Interviewer: The target is a T9SS type A sorting domain-containing protein from Prevotellaceae.

Target sequence: MTTIASDNFSRYQVSPNPTRDGYVNVRVELTELDALVLRLYAPNGALLQTEQHDADNYHATRLYLPVAGTYVLEMLSRGTKRSVKLIRR

Starting minibinder: SIMDEFKAIFLELAKEAGVKDPEAAYETFVTLFMAGLDEEFPDNEGANEGPYSSDDFYDKMRAFLIKMSKEYLAKIA

Modelled complex:
């Protein structure tokens, strides 16, 4: 594999998770200066929100989960993606 | 998108199972799947932060989707 350990995500963190007040902080460090797309899916599976962030090595944002339940967050940069289960209790 | 991919997987399995309205079945299924993620992965299995060691959570979620789709479709087919 010519691309071993060559994905664009250096580090990411979501907190608090679970969240009680619905707010989740998302922090992403990229190995290269690049854009970040976030897609947040609601408990019924529908796309709730898309965020497009301009190219940077570090991205920080705050998401709001409007109802209690399980959400999926997709983080995408340069075709590399990561998925996170987010929970509002 | 991840959820478009998951839906496509379910719809293909539903068609193979002979379900009359795969789209309607998916609308019910996806709610069950989303709730089931919390039960299947209660500690979030490292997805809250990386380095790269948590990059396979997507694969676990996809495998769970396939398993749960087959179980659900077997009940309603």
């Amino acid at each position: 594999m010519t691309t071993i350990a060559s994905d664009n995500f250096s580090r990411y963190q979501v907190s608090p998770n679970p969240t009680r007040d619905g707010y989740v902080n998302v922090r992403v460090e990229l190995t290269e200066l690049d854009a970040l797309v976030l897609r947040l899916y609601a408990p019924n599976g529908a796309l709730l929100q898309t965020e497009q962030h301009d190219a940077d090595n570090y991205h920080a944002t705050r998401l709001y989960l409007p109802v209690a339940g399980t959400y999926v967050l997709e983080m995408l940069s340069r075709g590399t993606k990561r998925s996170v289960k987010l929970i509002r209790r | 998108s991840i959820m478009d991919e998951f839906k496509a997987i379910f719809l293909e399995l539903a068609k193979e199972a002979g379900v009359k309205d795969p789209e309607a079945a998916y609308e019910t299924f996806v709610t069950l799947f989303m709730a089931g993620l919390d039960e299947e992965f209660p500690d979030n299995e490292g997805a809250n932060e990386g380095p790269y060691s948590s990059d396979d959570f997507y694969d676990k979620m996809r495998a769970f989707l396939i398993k749960m789709s087959k179980e659900y479709l077997a009940k309603i087919a």

Designer: All the structures and binding effects here come from computation, not measurement.

Interviewer: The first design is p.Ala47Leu + p.Glu49Met + p.Tyr58Arg + p.Met61Val. In the binder's loop, Ala47 grazes target Tyr12 and Val84, and Glu49 hydrogen-bonds to target Gln13. In helix 3, Tyr58 and Met61 rest on target Lys81 and Val72, respectively. Would I regret ordering it?

Designer: Probably; predicted binding gets much worse, with no reliable placement on the target. Losing the glutamate's hydrogen bond or the helix packing could contribute, but the substitutions can't be judged separately.

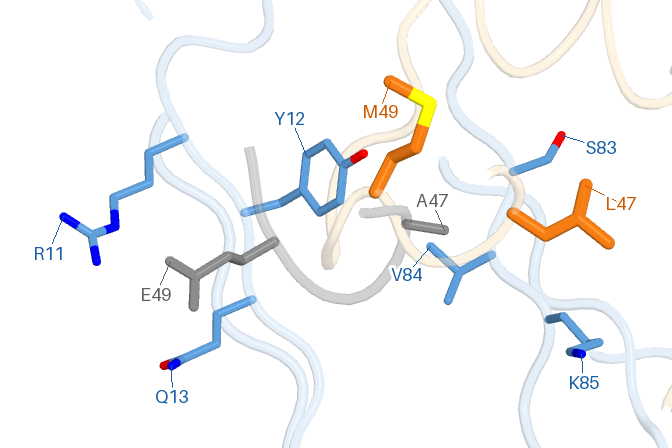
p.Glu49Met and p.Ala47Leu are overlaid on the starting pose near target Tyr12, Gln13 and Val84, with old side chains gray, new ones orange and target residues blue. These views use one predicted model apiece and draw its polar contacts as dashes; a bond that most other predictions lack is treated as absent in the text.

Interviewer: Binder Asp38, in helix 2, forms salt bridges with target Lys85 and Arg89, while loop residue Asp55 brushes target Arg82. Is p.Asp38Trp + p.Asp55Phe a weaker or stronger partner?

Designer: Much weaker, the prediction suggests, and its position is uncertain. Trading carboxylates for aromatic rings probably sacrifices attraction to these positively charged residues.

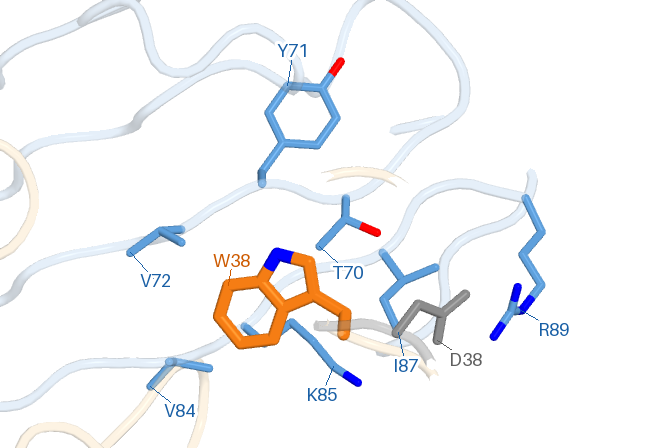
p.Asp38Trp is overlaid on the starting pose beside target Lys85, Ile87 and Arg89.

Interviewer: Take p.Met34Phe + p.Gly50Ser + p.Asp55Asn + p.Ala63Pro. Binder Met34, in helix 2, lies against target Pro43, Tyr71 and Val72. Gly50 shares a backbone hydrogen bond with target Tyr12, Asp55 skims target Arg82, and Ala63 in helix 3 has no lasting contact. Would the complex be more or less stable?

Designer: Far less stable, as modelled. No dependable arrangement emerges, so the cause is unclear. The starting design remains our template, the one we build on.

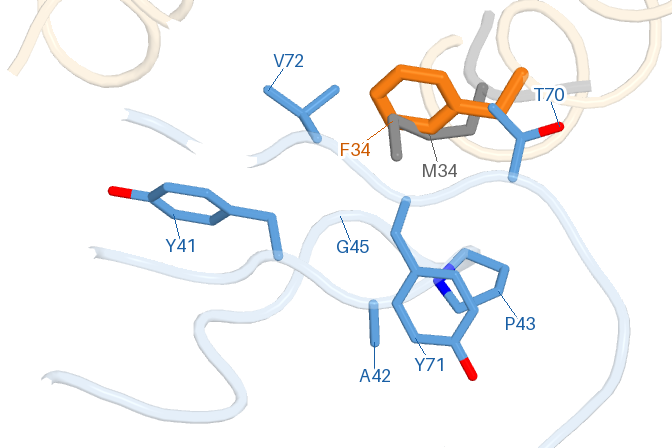
p.Met34Phe is overlaid on the starting pose near target Pro43, Tyr71 and Val72.

Interviewer: Binder loop residue Asn44 lightly touches target Asn17 and Lys85, and Tyr58 leans on target Lys81. Does p.Asn44Gln + p.Tyr58Ser weaken binding?

Designer: No, it strengthens predicted binding, and this becomes the template. Ser58 hydrogen-bonds to target Ser83, while Gln44 makes no steady contact. Binder Asp56 now meets target Arg82, though Ile2 leaves target Tyr41 and Glu5 loses its salt bridge to target Lys81. The small serine may let this region settle against the target's strand, but its effect isn't isolated.

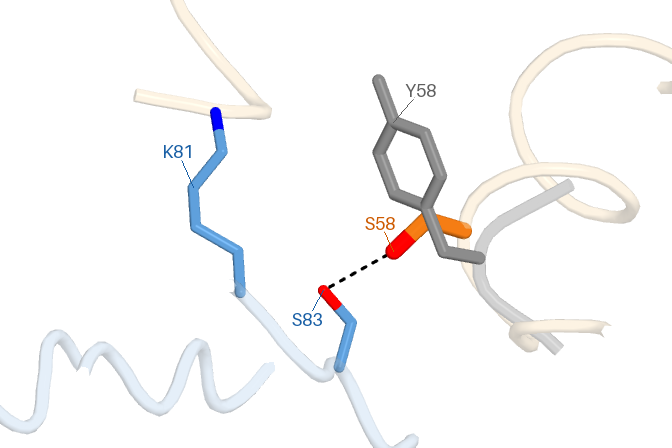
p.Tyr58Ser is shown with target Lys81 and Ser83.

Interviewer: Phe41, in the binder's loop, hydrogen-bonds through its backbone to target Lys85. Would p.Phe41Met disrupt binding?

Designer: Yes, predicted binding is badly disrupted, leaving no convincing complex. Methionine offers the same backbone groups, so I infer that the ring matters, perhaps by bracing the loop.

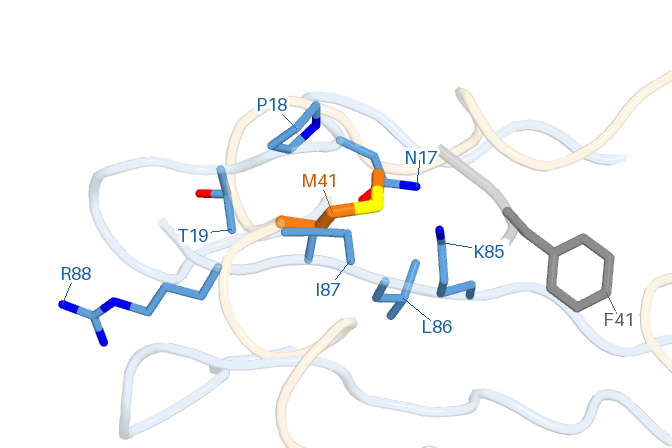
p.Phe41Met is overlaid on the template's pose near target Pro18, Lys85 and Ile87.

Interviewer: At that same position, with its backbone bond to target Lys85, is p.Phe41Val something I'd regret ordering?

Designer: Probably; computed binding is again much worse, without a settled position. Neither flexible methionine nor branched valine replaces phenylalanine, so hydrophobicity alone seems insufficient.

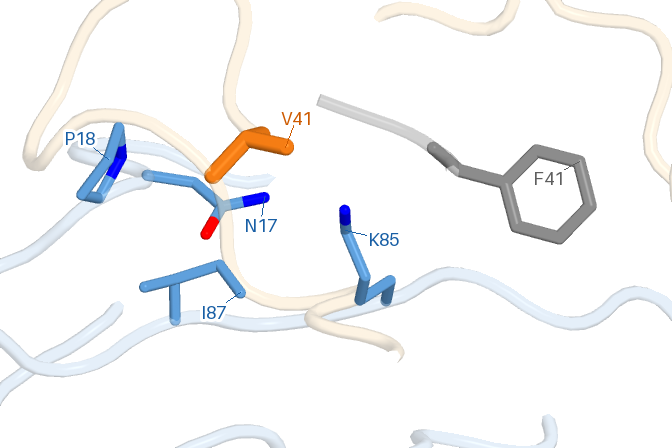
p.Phe41Val is overlaid on the template's pose near target Asn17, Pro18 and Lys85.

Interviewer: Consider p.Met34Phe + p.Glu49Asp + p.Tyr52Phe + p.Ala63Pro. Binder Met34 sits on target Pro43, Tyr71 and Val72, and Glu49 bonds to target Gln13. Neither loop residue Tyr52 nor Ala63 holds a steady contact. Is this a weaker or stronger partner?

Designer: Much stronger in the prediction, and it becomes the template. Phe34 keeps methionine's contacts and adds target Tyr41, Ala42 and Gly45. Phe52 nestles against target Phe9, Ser10, Arg11, Tyr12, Val28, Met75 and Arg82, pairing backbones with Ser10. Asp49 retains target Gln13, and Pro63 makes no lasting contact. Binder Ser53 and Asp56 gain hydrogen bonds to target Arg82 and Ser83, respectively.

Both rings plausibly bury more nonpolar surface, though neither earns sole credit. Phe34 and Pro63 also appear in the third design, so their company evidently matters.

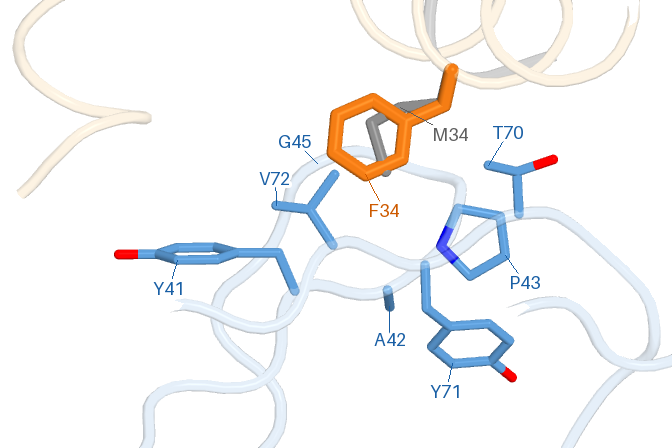
p.Met34Phe is shown with target Tyr41, Ala42, Pro43, Gly45, Tyr71 and Val72.

Interviewer: Binder Leu37, in helix 2, touches target Thr70, and Phe52 occupies that patch around target Tyr12. With p.Leu37Met + p.Phe52Tyr, would the complex be more or less stable?

Designer: Less stable, by prediction, so the template stays. Met37 keeps target Thr70 and adds a backbone bond to target Lys85, but Tyr52 packs only against target Arg11, Tyr12 and Gln13. The loop gains backbone bonds to target Tyr12, Gln13 and Ser15 while losing the one to Val14, and binder Asp38 loses its bridge to target Lys85. The added hydroxyl may be costly to bury, shifting the loop, although methionine could contribute.

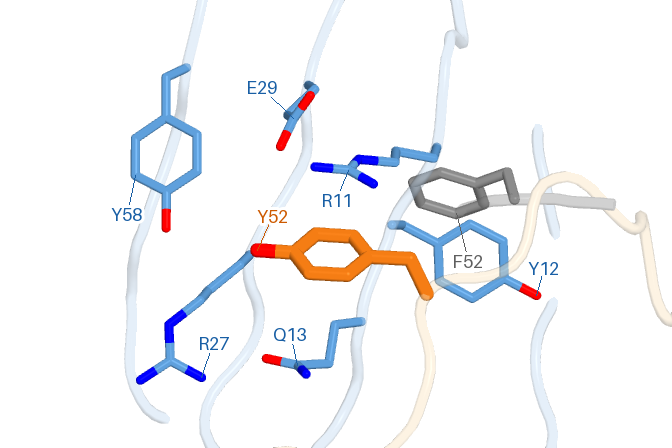
p.Phe52Tyr is shown near target Arg11, Tyr12 and Gln13, with the template overlaid on the new pose.

Interviewer: Next is p.Ser1Thr + p.Phe34Arg + p.Asp49Glu + p.Ser53Arg. Binder Ser1, Asp49 and Ser53 hydrogen-bond to target Tyr41, Gln13 and Arg82, respectively, and Phe34 covers the patch around target Pro43. Does this weaken binding?

Designer: Yes, sharply in the prediction, and no trustworthy placement results. Arginine at 34 would bring charge onto a largely nonpolar surface, and at 53 it might repel target Arg82. Neither explanation is isolated.

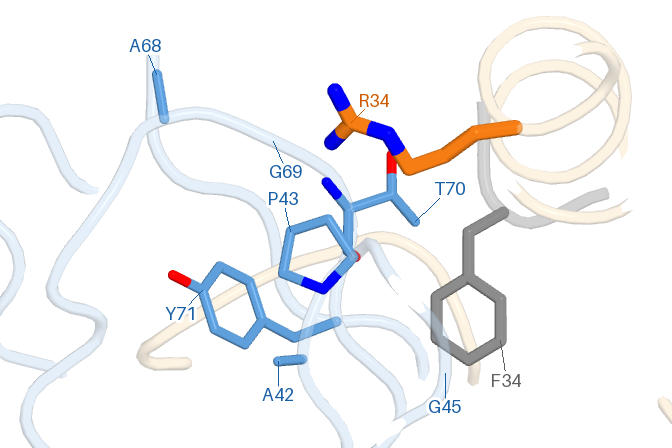
p.Phe34Arg is overlaid on the template's pose near target Ala42, Pro43 and Tyr71.

Interviewer: In the binder's loop, Pro42 grazes target Lys85, Gln44 has no regular partner, and Gly50's backbone and Phe52's ring both engage target Tyr12. Would p.Pro42Asp + p.Gln44Gly + p.Gly50Ser + p.Phe52Asp disrupt binding?

Designer: Yes, modelled binding is severely disrupted, with no clear bound arrangement. Aspartate can't reproduce the ring's packing, and removing a proline while moving a glycine may reshape the loop.

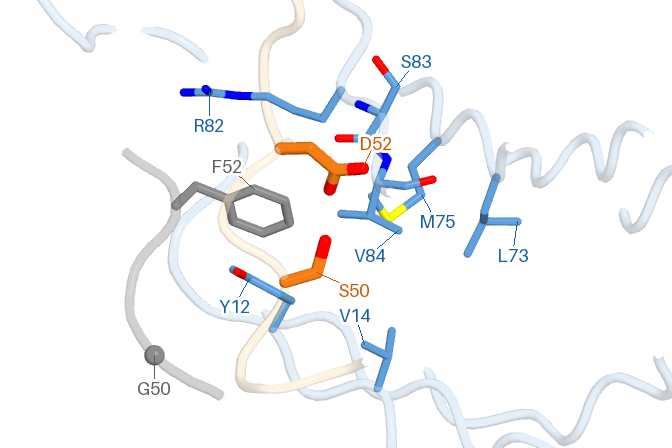
p.Phe52Asp and p.Gly50Ser are overlaid on the template's pose near target Tyr12, Met75 and Arg82.

Interviewer: Binder loop residue Ser54 only brushes target Arg82. Would I regret ordering p.Ser54Met?

Designer: Probably; expected binding gets far worse, and the binder can't be placed reliably. That faint contact doesn't explain it, though the loop may lack room for a longer side chain.

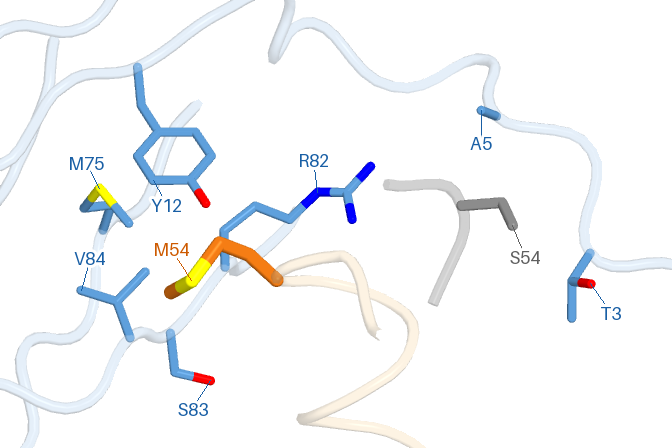
p.Ser54Met is overlaid on the template's pose near target Tyr12, Met75 and Arg82.

Interviewer: Binder Phe52 packs broadly around target Tyr12, while Asp55 just reaches target Arg82. Is p.Phe52Leu + p.Asp55Asn a weaker or stronger partner?

Designer: Much weaker, it appears from the model. Leu52 holds no steady contact, while Asn55 packs against and hydrogen-bonds to target Lys85. Other contacts form, including a salt bridge from binder Asp43 to that lysine, but Leu37 leaves target Thr70 and Ser53 loses its bond to target Arg82. The gains seemingly can't replace the aromatic packing, although asparagine may share the blame.

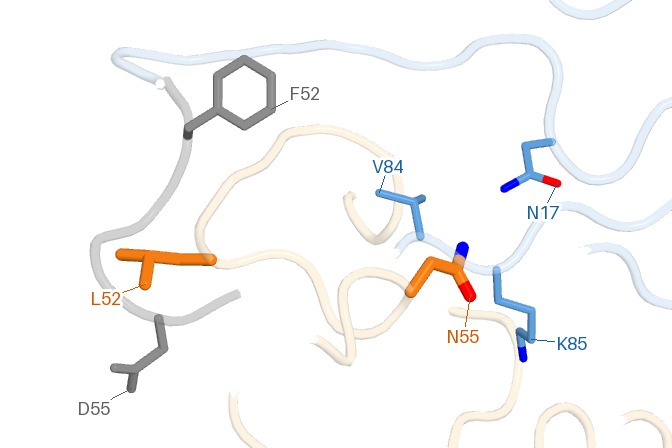
p.Phe52Leu and p.Asp55Asn are shown with target Asn17, Val84 and Lys85, with the template overlaid on the new pose.

Interviewer: Binder Ser1, Phe41 and Asp49 hydrogen-bond to target Tyr41, Lys85 and Gln13, respectively, and Leu37 rests on target Thr70. With p.Ser1Asn + p.Leu37Lys + p.Phe41Ile + p.Asp49Ser, would the complex be more or less stable?

Designer: Far less stable, as computed, and its geometry is unresolved. Losing Phe41 could suffice, given the single substitutions there. Lys37 would also add positive charge near target Lys85.

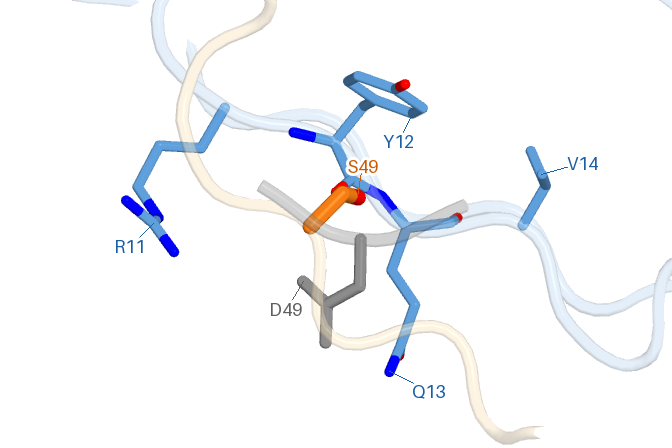
p.Asp49Ser is overlaid on the template's pose near target Tyr12, Gln13 and Val14.

Interviewer: Binder Gly50 pairs its backbone with that of target Tyr12. Does p.Gly50Pro weaken binding?

Designer: No, predicted binding strengthens, and this becomes the template. Pro50 lies against target Gln13 and Ser15, with a backbone bond to Gln13. Binder Asn48 switches its backbone bond from target Val14 to Ser15, and Phe52 reaches target Gln13 and Arg27. Binder Asp38 loses its bridge to target Lys85, and Asp49 its packing against target Gln13. Proline lacks a backbone NH, but its ring adds surface and may hold the loop in a shape that suits this strand.

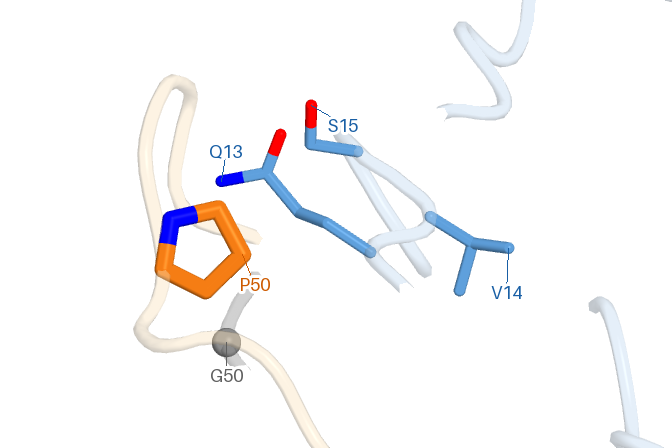
p.Gly50Pro is shown beside target Gln13, Val14 and Ser15, with the previous binder overlaid on the new pose.

Interviewer: Binder Phe57, in helix 3, shares a backbone bond with target Ser83 and lies across Val84 and Lys85 on that strand. Would p.Phe57Val disrupt binding?

Designer: Yes, severely, according to the prediction. Val57 only skims target Ser83. Binder Asp38 regains target Lys85 and Ser54 finds target Tyr12, but the loop loses hydrogen bonds to target Gln13 and Ser15. The large ring probably helps position the whole neighbouring loop.

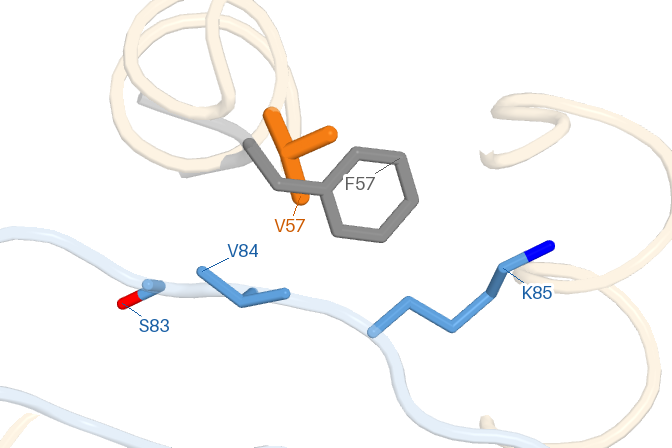
p.Phe57Val is shown with target Ser83, Val84 and Lys85.

Interviewer: Binder Ile2, in helix 1, packs against and bonds to target Glu74. Gly46 grazes target Asn17 and Pro18, while the Ser54 and Asp55 backbones bond to target Arg82 and Tyr12, respectively. Is p.Ile2Lys + p.Gly46Gln + p.Ser54Gln + p.Asp55Trp an order I'd regret?

Designer: Probably; predicted binding falls steeply, with no credible placement. Crowding in the loop would fit the methionine result at 54, though any of these substitutions could contribute.

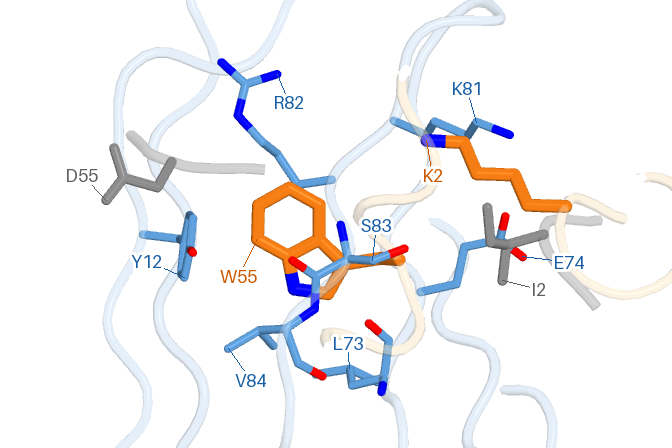
p.Asp55Trp and p.Ile2Lys are overlaid on the template's pose near target Tyr12, Glu74 and Arg82.

Interviewer: With binder Ile2 against target Glu74 and Pro42 brushing target Lys85, is p.Ile2Gln + p.Pro42Asn a weaker or stronger partner?

Designer: Much weaker, the model suggests, with no well-defined complex. Losing isoleucine's packing or proline's rigidity might be responsible. The template stays.

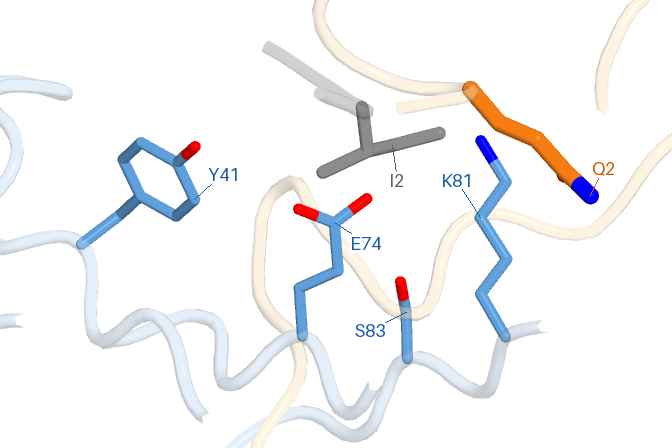
p.Ile2Gln is overlaid on the template's pose near target Tyr41, Glu74 and Lys81.

Interviewer: Which design comes out best overall?

Designer: The one carrying p.Met34Phe + p.Asn44Gln + p.Glu49Asp + p.Gly50Pro + p.Tyr52Phe + p.Tyr58Ser + p.Ala63Pro. It is predicted to bind far better than the start, with a confidently modelled interface.

Its sequence: SIMDEFKAIFLELAKEAGVKDPEAAYETFVTLFFAGLDEEFPDQEGANDPPFSSDDFSDKMRPFLIKMSKEYLAKIA

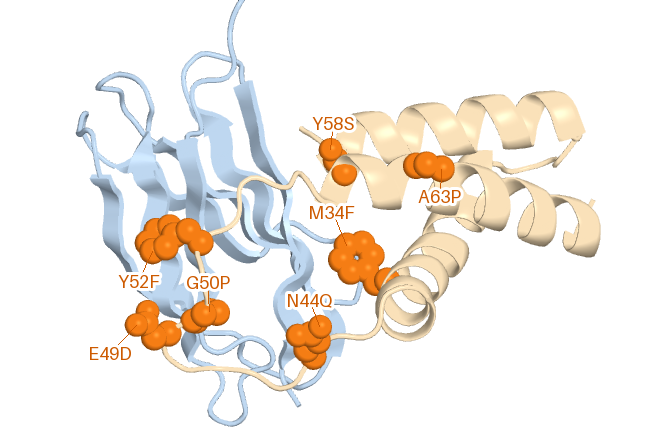
The whole final complex is shown with the target pale blue, the binder pale orange and side chains that differ from the start as orange spheres.

Interviewer: What does this target want from a binder?

Designer: The predictions favor phenylalanine at binder position 34, on the patch around target Pro43 and Val72; at 52, beside target Arg11 and Tyr12; at 57, across target Val84 and Lys85; and at 41, where it may brace the loop. Single substitutions support 41 and 57, whereas 34 and 52 rest on combined changes.

They also favor a loop that hydrogen-bonds along target Tyr12 to Ser15 and Arg82 to Ser83, with proline at binder position 50 and small polar residues at 53 to 56. Binder Asp38 and Asp43 supply negative charge for target Arg89 and Lys85, while binder Ile2, Met3, Leu37 and Met61 add nonpolar packing. The predictions argue against shrinking the aromatic anchors or enlarging Ser54 and, less certainly, against putting charge at 34 or 52 or removing the acid at 38.